# Fitting a nanobody to the surface of RuvC

The nanobody covers a largely hydrophobic stretch of helix, with the neighbouring loop and strand, on the crossover junction endodeoxyribonuclease RuvC from Alphaproteobacteria.

Target sequence: MRILGLDPSLSSTGWGIIEVESNRMRYVADGYIKTDAKMNIADRLAVIHNCLNEVLAAYRPDEAAIEQVFLNDNPTSTIKLGMARGVVILAPSLFGITVTEYEPNKIKKAVVGVGKAAKNQVETMVKILLPGCRPKNNDSSDALAIAICHFNNRGIRKLGGGS

Starting nanobody: QVQLQESGGGLVQAGGSLRLSCAGSGRTSSIVLTAWFRQAPGKEREFVSSILFAGGYTVYRDSVKGRFTIARDNAANAVYLQMNSLKPEDTAVYYCAAASDLLGPWYWGQGTQVTVSS

Modelled complex:
Amino acid sequence: MRILGLDPSLSSTGWGIIEVESNRMRYVADGYIKTDAKMNIADRLAVIHNCLNEVLAAYRPDEAAIEQVFLNDNPTSTIKLGMARGVVILAPSLFGITVTEYEPNKIKKAVVGVGKAAKNQVETMVKILLPGCRPKNNDSSDALAIAICHFNNRGIRKLGGGS
Amino acid sequence: QVQLQESGGGLVQAGGSLRLSCAGSGRTSSIVLTAWFRQAPGKEREFVSSILFAGGYTVYRDSVKGRFTIARDNAANAVYLQMNSLKPEDTAVYYCAAASDLLGPWYWGQGTQVTVSS
Repeated sequence: MRILGLDPSLSSTGWGIIEVESNRMRYVADGYIKTDAKMNIADRLAVIHNCLNEVLAAYRPDEAAIEQVFLNDNPTSTIKLGMARGVVILAPSLFGITVTEYEPNKIKKAVVGVGKAAKNQVETMVKILLPGCRPKNNDSSDALAIAICHFNNRGIRKLGGGS
Repeated sequence: QVQLQESGGGLVQAGGSLRLSCAGSGRTSSIVLTAWFRQAPGKEREFVSSILFAGGYTVYRDSVKGRFTIARDNAANAVYLQMNSLKPEDTAVYYCAAASDLLGPWYWGQGTQVTVSS
């Protein structure tokens, strides 16, 4: 089965896919979706939606995970993140893929063992945990970390609901 | 608290048609999306089609595009899957599933068998 990790952003949405077999994870793919700040917001959201649909069709993930967001002091930045996040949640849902949220500190703990990690510690641990992986950028590296977090936590949830 | 019941499955010859129904009961007014899945023996469950209730936006698996149509009947509180030009590879148990919160759990029906003979 495959897990899709998603790191929403209006400017650069990260995505990462891992394969899970017999309680082992393997790298499948990663990437990011850039949009131009000169485009109007609706066109930027359409780019994210369309590119994510291509990823979903190509790799057919079974489950998806996304980082939980917190409101910040910049209302414009918060609204724009919310718009991108809405598209990123909706697209996999339209393919019948469940989307699970994880707190930022939980994601970092799952990958590096501590809740507060330096920037490069996440990417370094992603490369160690997923042999053969060279993340395209920080956004796709963070998306792979979200997928790894889901891998570590899905077993706990699934024990209560059966396999 | 949503319960789903599929119906309309059966045996059909290749090239034939079937219409599956997914009837909801309980707190169905909260449903925002319904999807059809199928599972053939010895295979993993796969997505077939979905409909987003707001706006009626639909998605189809590529192998069924142009042959299958998903539709909602608001008055009957039901979602239908019209399956035309059926092929033996469409043989499976078909499940409907619904979400009232896209970040929450999905509700599942018990499934209905579709068998397409060559």

Residues are numbered sequentially along each chain, without an antibody numbering scheme. All structures and effects described here are computed predictions about the interface, not measurements. Each candidate is compared with the working design, the best so far, which is initially the starting nanobody.

## 1. Position 57

What does glutamine in place of binder Tyr57 do? This CDR2 tyrosine rests against target Leu94.

Result: Predicted binding is essentially unchanged, so tyrosine stays. Glutamine only grazes target His49 and Leu94, suggesting that the aromatic ring adds little here.

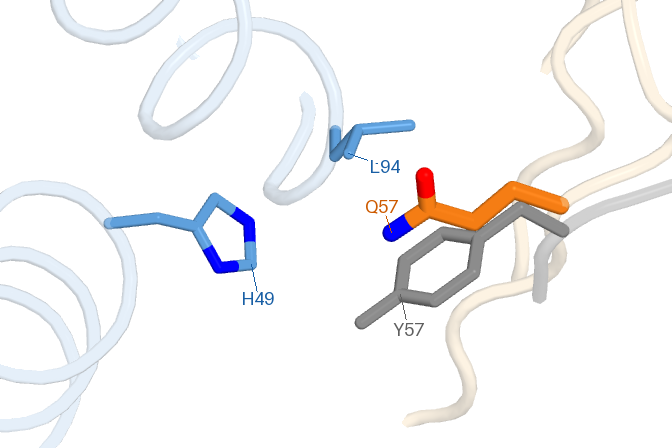
Glutamine in place of Tyr57 near target His49 and Leu94, with the old side chain gray, the new one orange and target residues blue. Each close-up shows one of several predicted models, with close polar atoms joined by dashes; the discussion ignores those that don't recur across predictions.

## 2. Position 106

What follows from arginine in place of binder Trp106? The CDR3 tryptophan lies against target Gly96 and Thr98.

Result: The candidate is far less likely to bind, by the model, and is dropped. It has no reliable placement on the target. Losing a broad ring over the exposed loop may cost more than a flexible, charged side chain recovers in this setting.

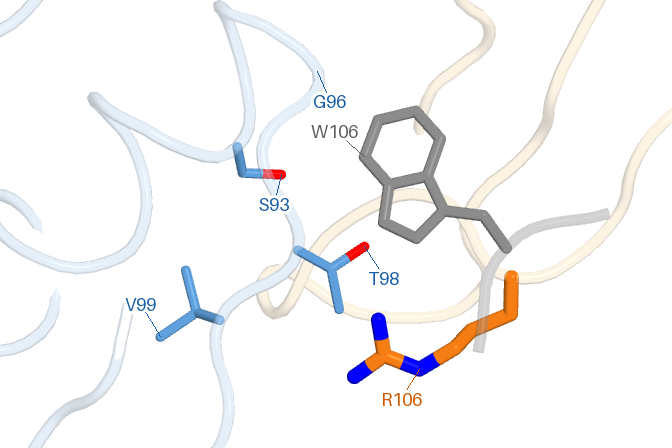
Arginine in place of Trp106, with target Ser93, Gly96, Thr98 and Val99.

## 3. Positions 33, 100 and 106

What if the binder takes isoleucine in place of Leu33, valine in place of Ser100 and arginine in place of Trp106? Leu33, in CDR1, touches target Leu94. Ser100, in CDR3, has no steady contact, and Trp106 covers target Gly96 and Thr98.

Result: The combination is expected to enhance affinity and becomes the working design. Ile33 meets target Ser93 as well as Leu94, Arg106 hydrogen-bonds to the backbone of target Ile97, and Val100 makes no lasting contact. Since arginine alone fared poorly, its effect appears to depend on one or both companions.

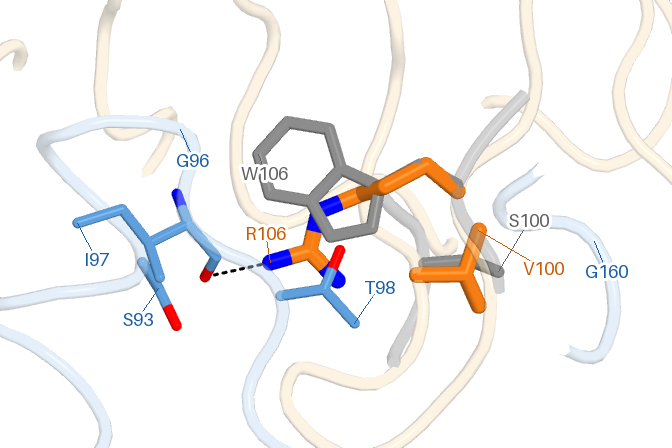
Arginine in place of Trp106 and valine in place of Ser100, with target Ser93, Gly96, Ile97, Thr98 and Gly160.

## 4. Position 99

How does leucine in place of binder Ala99 fare? This CDR3 alanine has no steady target contact.

Result: Predicted binding is improved, and leucine is carried forward. It just brushes target Ser93, while binder Leu102 loses contact with that serine and binder Arg106 loses its bond to target Ile97. These contacts hardly explain the gain; leucine may instead support the shape of CDR3.

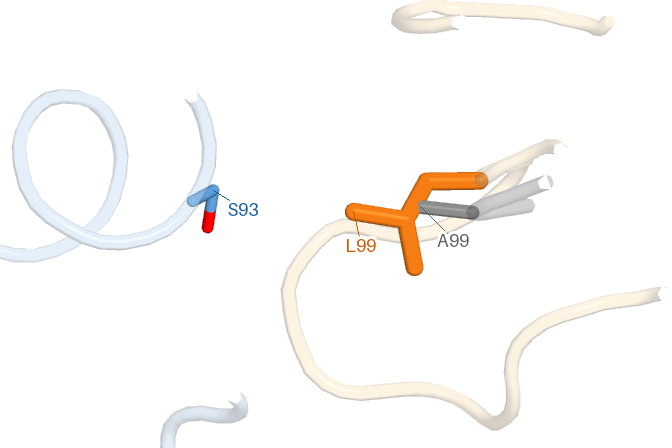
Leucine in place of Ala99, beside target Ser93.

## 5. Position 57

What does glutamine in place of binder Tyr57 do in the present working design? The tyrosine still sits against target Leu94.

Result: This candidate is more likely to bind, by the model, and glutamine is kept. Gln57 now lies against target Leu94. Binder Arg61 is no longer close to target Arg60, and binder Arg106 loses its packing against target Gly96. A small shift that eases repulsion between like charges may explain why a previously neutral mutation helps.

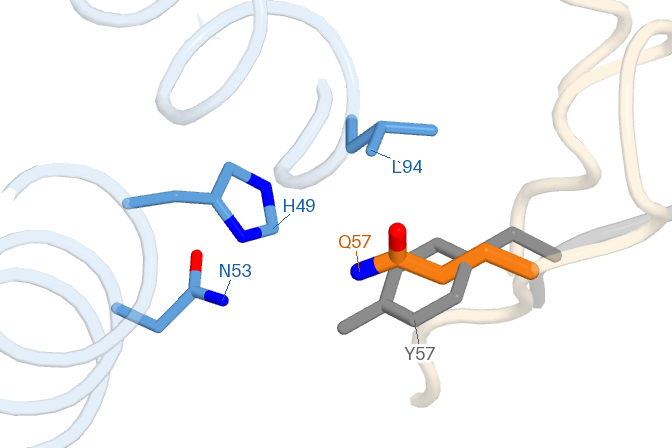
Glutamine in place of Tyr57, with target His49, Asn53 and Leu94.

## 6. Position 105

What happens with glycine in place of binder Pro105, a CDR3 residue without steady target contact?

Result: The mutation is expected to reduce affinity sharply, so proline remains. Glycine makes no steady contact either. Binder Phe47 gains contact with target Leu94, but binder Arg61 again approaches target Arg60. Proline restricts the backbone while glycine frees it, so the loop may lose a useful brace.

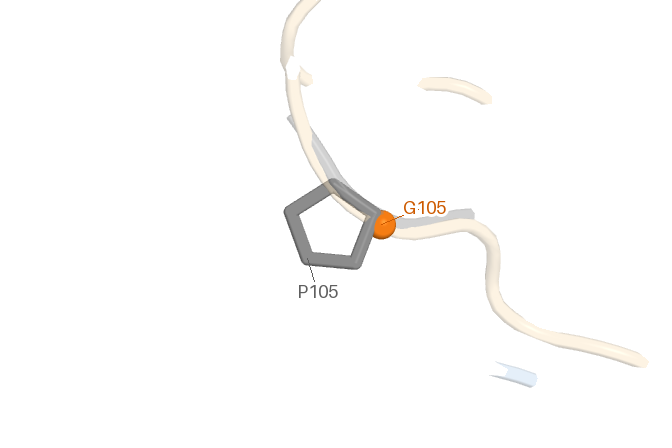
Glycine in place of Pro105, with no target residue close enough to draw.

## 7. Position 29

What is the effect of aspartate in place of binder Ser29? This CDR1 serine has no lasting contact with the target.

Result: Predicted binding stays about the same, and the mutation is not adopted. Aspartate also stays clear of the target, so its charge probably finds nothing to attract or repel.

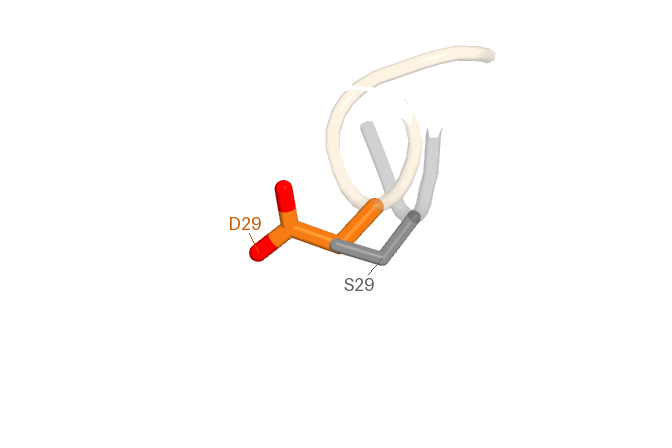
Aspartate in place of Ser29, with no target residue near enough to show.

## 8. Position 32

How does the binder respond to isoleucine in place of Val32, a CDR1 residue with no steady target contact?

Result: The candidate is about as likely to bind as before, by the model, and valine stays. Isoleucine makes no steady contact. Binder Leu52 settles against target Leu90, apparently without much benefit.

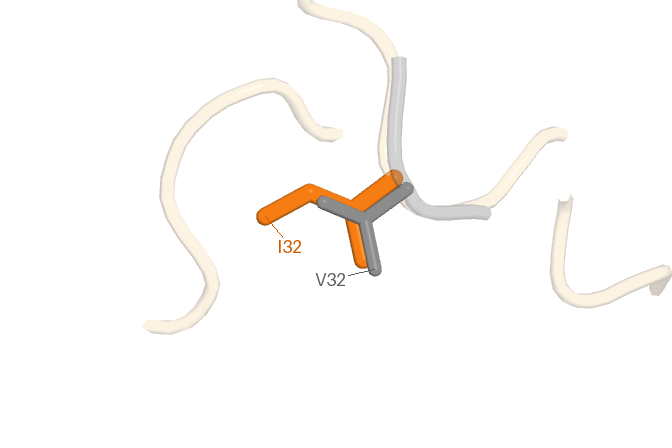
Isoleucine in place of Val32, with no target residue within drawing range.

## 9. Position 99

What comes of isoleucine in place of binder Leu99, which lightly touches target Ser93?

Result: Predicted binding is greatly reduced, and leucine is retained. Isoleucine still grazes target Ser93, but binder Gln57 loses contact with target Leu94, and binder Arg106 loses its hydrogen bonds to target Thr98 and the Gly96 backbone. Isoleucine matches leucine in size but branches nearer the backbone, which may displace CDR3.

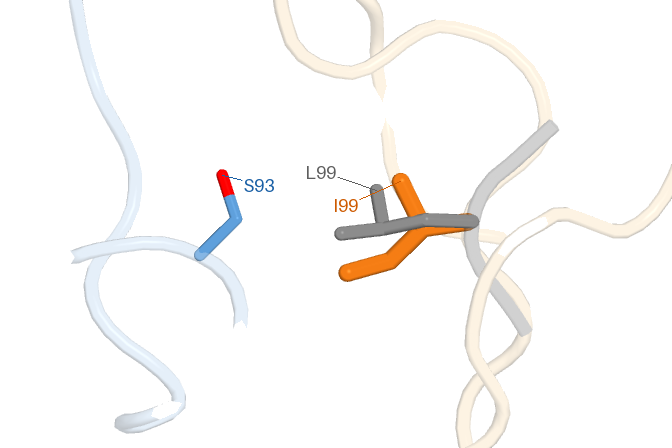
Isoleucine in place of Leu99, beside target Ser93.

## 10. Positions 57, 103 and 106

What if the binder has tyrosine in place of Gln57, glycine in place of Leu103 and tryptophan in place of Arg106? Gln57 touches target Leu94. Leu103, in CDR3, nestles against target Ile89, Val99 and Glu101, and Arg106 hydrogen-bonds to target Gly96 and Thr98.

Result: Together they are expected to reduce affinity greatly, and none is kept. The model finds no dependable binding position. Removing the leucine's hydrophobic contacts is a plausible cause, but the three effects cannot be separated.

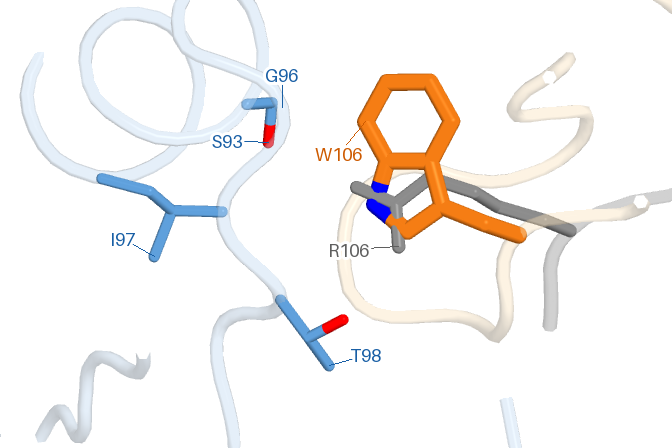
Tryptophan in place of Arg106, with target Ser93, Gly96, Ile97 and Thr98.

## 11. Position 33

What does leucine in place of binder Ile33 do? The isoleucine contacts target Ser93 and Leu94.

Result: Predicted binding is much reduced, so isoleucine stays. Leucine keeps only the contact with target Leu94, although binder Leu52 gains one with target Leu90. This single reversal suggests that isoleucine's shape fits the helix better and contributed to the gain in candidate 3.

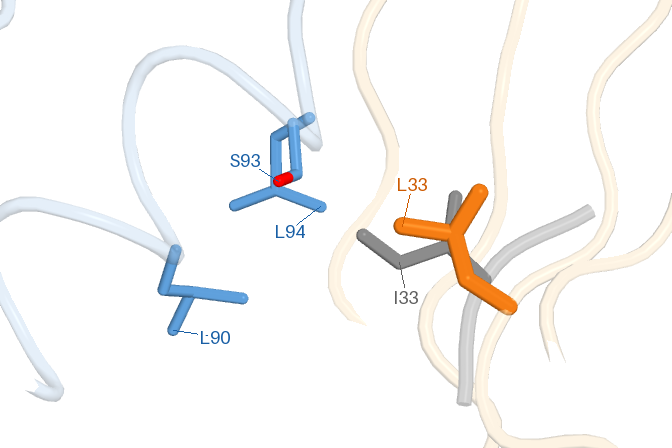
Leucine in place of Ile33, with target Leu90, Ser93 and Leu94.

## 12. Positions 50, 52 and 102

How does the binder fare with glycine in place of Ser50, phenylalanine in place of Leu52 and glycine in place of Leu102? In CDR2, Ser50 hydrogen-bonds to the backbone of target Leu94, and Leu52 skims target Leu90 and Leu94. In CDR3, Leu102 presses against target Ile89 and Leu90.

Result: The model makes this candidate far less likely to bind, and it is discarded. Its placement is uncertain. The glycines remove a hydrogen-bonding group and a hydrophobic contact, and phenylalanine adds bulk; any of these could be responsible.

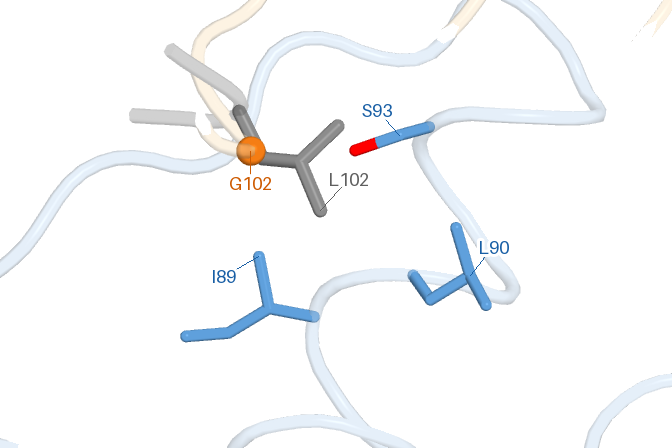
Glycine in place of Leu102, laid onto the working design's pose, with target Ile89, Leu90 and Ser93.

## 13. Position 103

What happens with methionine in place of binder Leu103, which sits against target Ile89, Val99 and Glu101?

Result: A large reduction in affinity is expected, and leucine remains. Methionine keeps those partners and also reaches target Thr100, so lost contacts do not explain the drop. A compact, branched side chain may fit better than a long, flexible one.

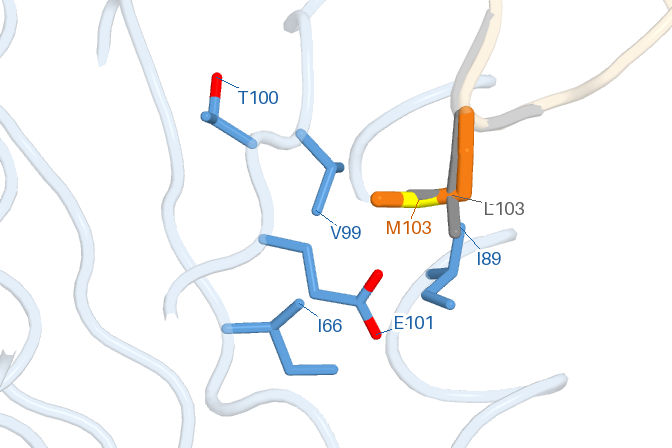
Methionine in place of Leu103, with target Ile66, Ile89, Val99, Thr100 and Glu101.

## 14. Positions 52, 103 and 106

What follows when the binder takes arginine in place of Leu52, phenylalanine in place of Leu103 and glutamine in place of Arg106? Leu52 skims target Leu90 and Leu94, Leu103 meets target Ile89, Val99 and Glu101, and Arg106 bonds to target Gly96 and Thr98.

Result: Predicted binding falls steeply, and the working design stands. No trustworthy pose emerges. A charge beside the hydrophobic helix, a bulky ring at 103 or a shorter reach at 106 could each contribute.

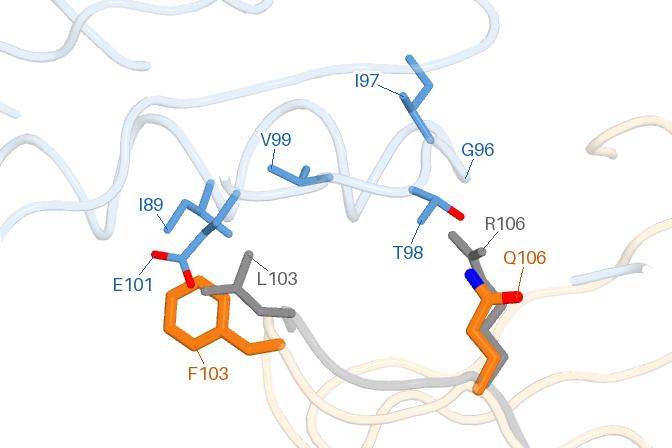
Phenylalanine in place of Leu103 and glutamine in place of Arg106, laid onto the working design's pose near target Ile89, Gly96, Thr98, Val99 and Glu101.

## 15. Position 59

What is the effect of leucine in place of binder Val59? This CDR2 valine lies against target Leu94 and Phe95.

Result: The candidate is much less likely to bind, by the model, so valine is kept. The nanobody cannot be placed with confidence, perhaps because the longer side chain crowds a snug contact.

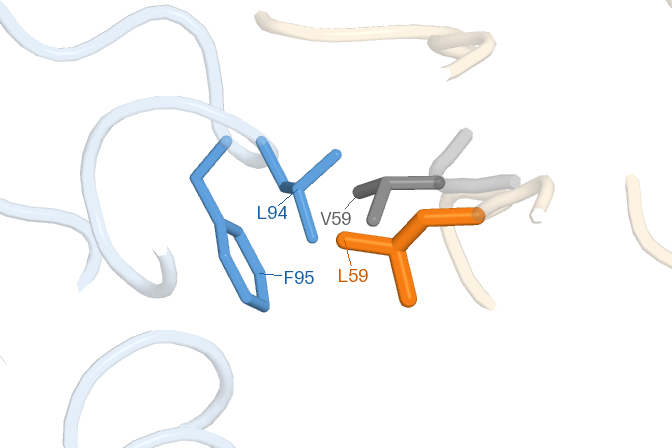
Leucine in place of Val59, with target Leu94 and Phe95.

## What this target wants from a binder

The best design is candidate 5, which differs from the start by Ile33, Gln57, Leu99, Val100 and Arg106. Its predicted binding is greatly improved, though the modelled interface is only moderately confident.

Final nanobody: QVQLQESGGGLVQAGGSLRLSCAGSGRTSSIVITAWFRQAPGKEREFVSSILFAGGQTVYRDSVKGRFTIARDNAANAVYLQMNSLKPEDTAVYYCAALVDLLGPRYWGQGTQVTVSS

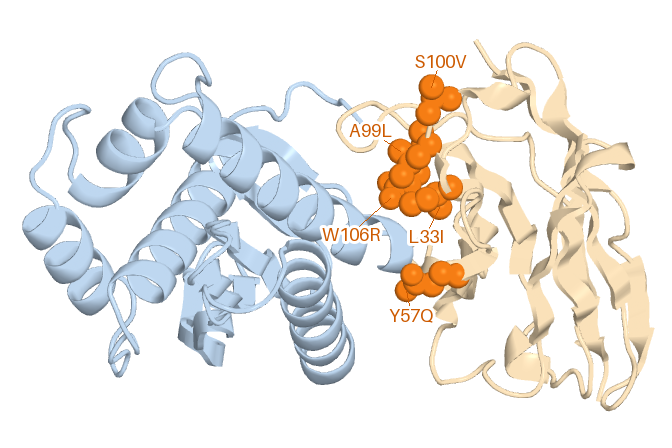
The whole final complex, with the target pale blue, the binder pale orange and side chains that differ from the start as orange spheres.

The predictions favor closely fitted, mostly hydrophobic side chains along the target helix. Binder Ile33, Gln57 and Val59 surround target Leu94, while binder Leu102 and Leu103 meet target Ile89, with Leu103 extending to the strand. Framework Phe37 and Phe47 cover the region of target Phe95 and Gly96.

Polar partners complete the modelled interface. Binder Ser50 hydrogen-bonds to the target Leu94 backbone, and binder Asp62 forms a salt bridge with target Arg60. Binder Arg106 bonds to target Gly96 and Thr98, but is favored only alongside other mutations. Binder Leu99 and Pro105 appear to shape CDR3 while making little or no target contact.

The predictions argue against glycine at binder position 105, and possibly against positive charge near target Arg60. They also disfavor seemingly mild swaps: leucine at binder positions 33 or 59, isoleucine at 99 and methionine at 103. On this surface, side-chain shape appears to matter as much as hydrophobicity.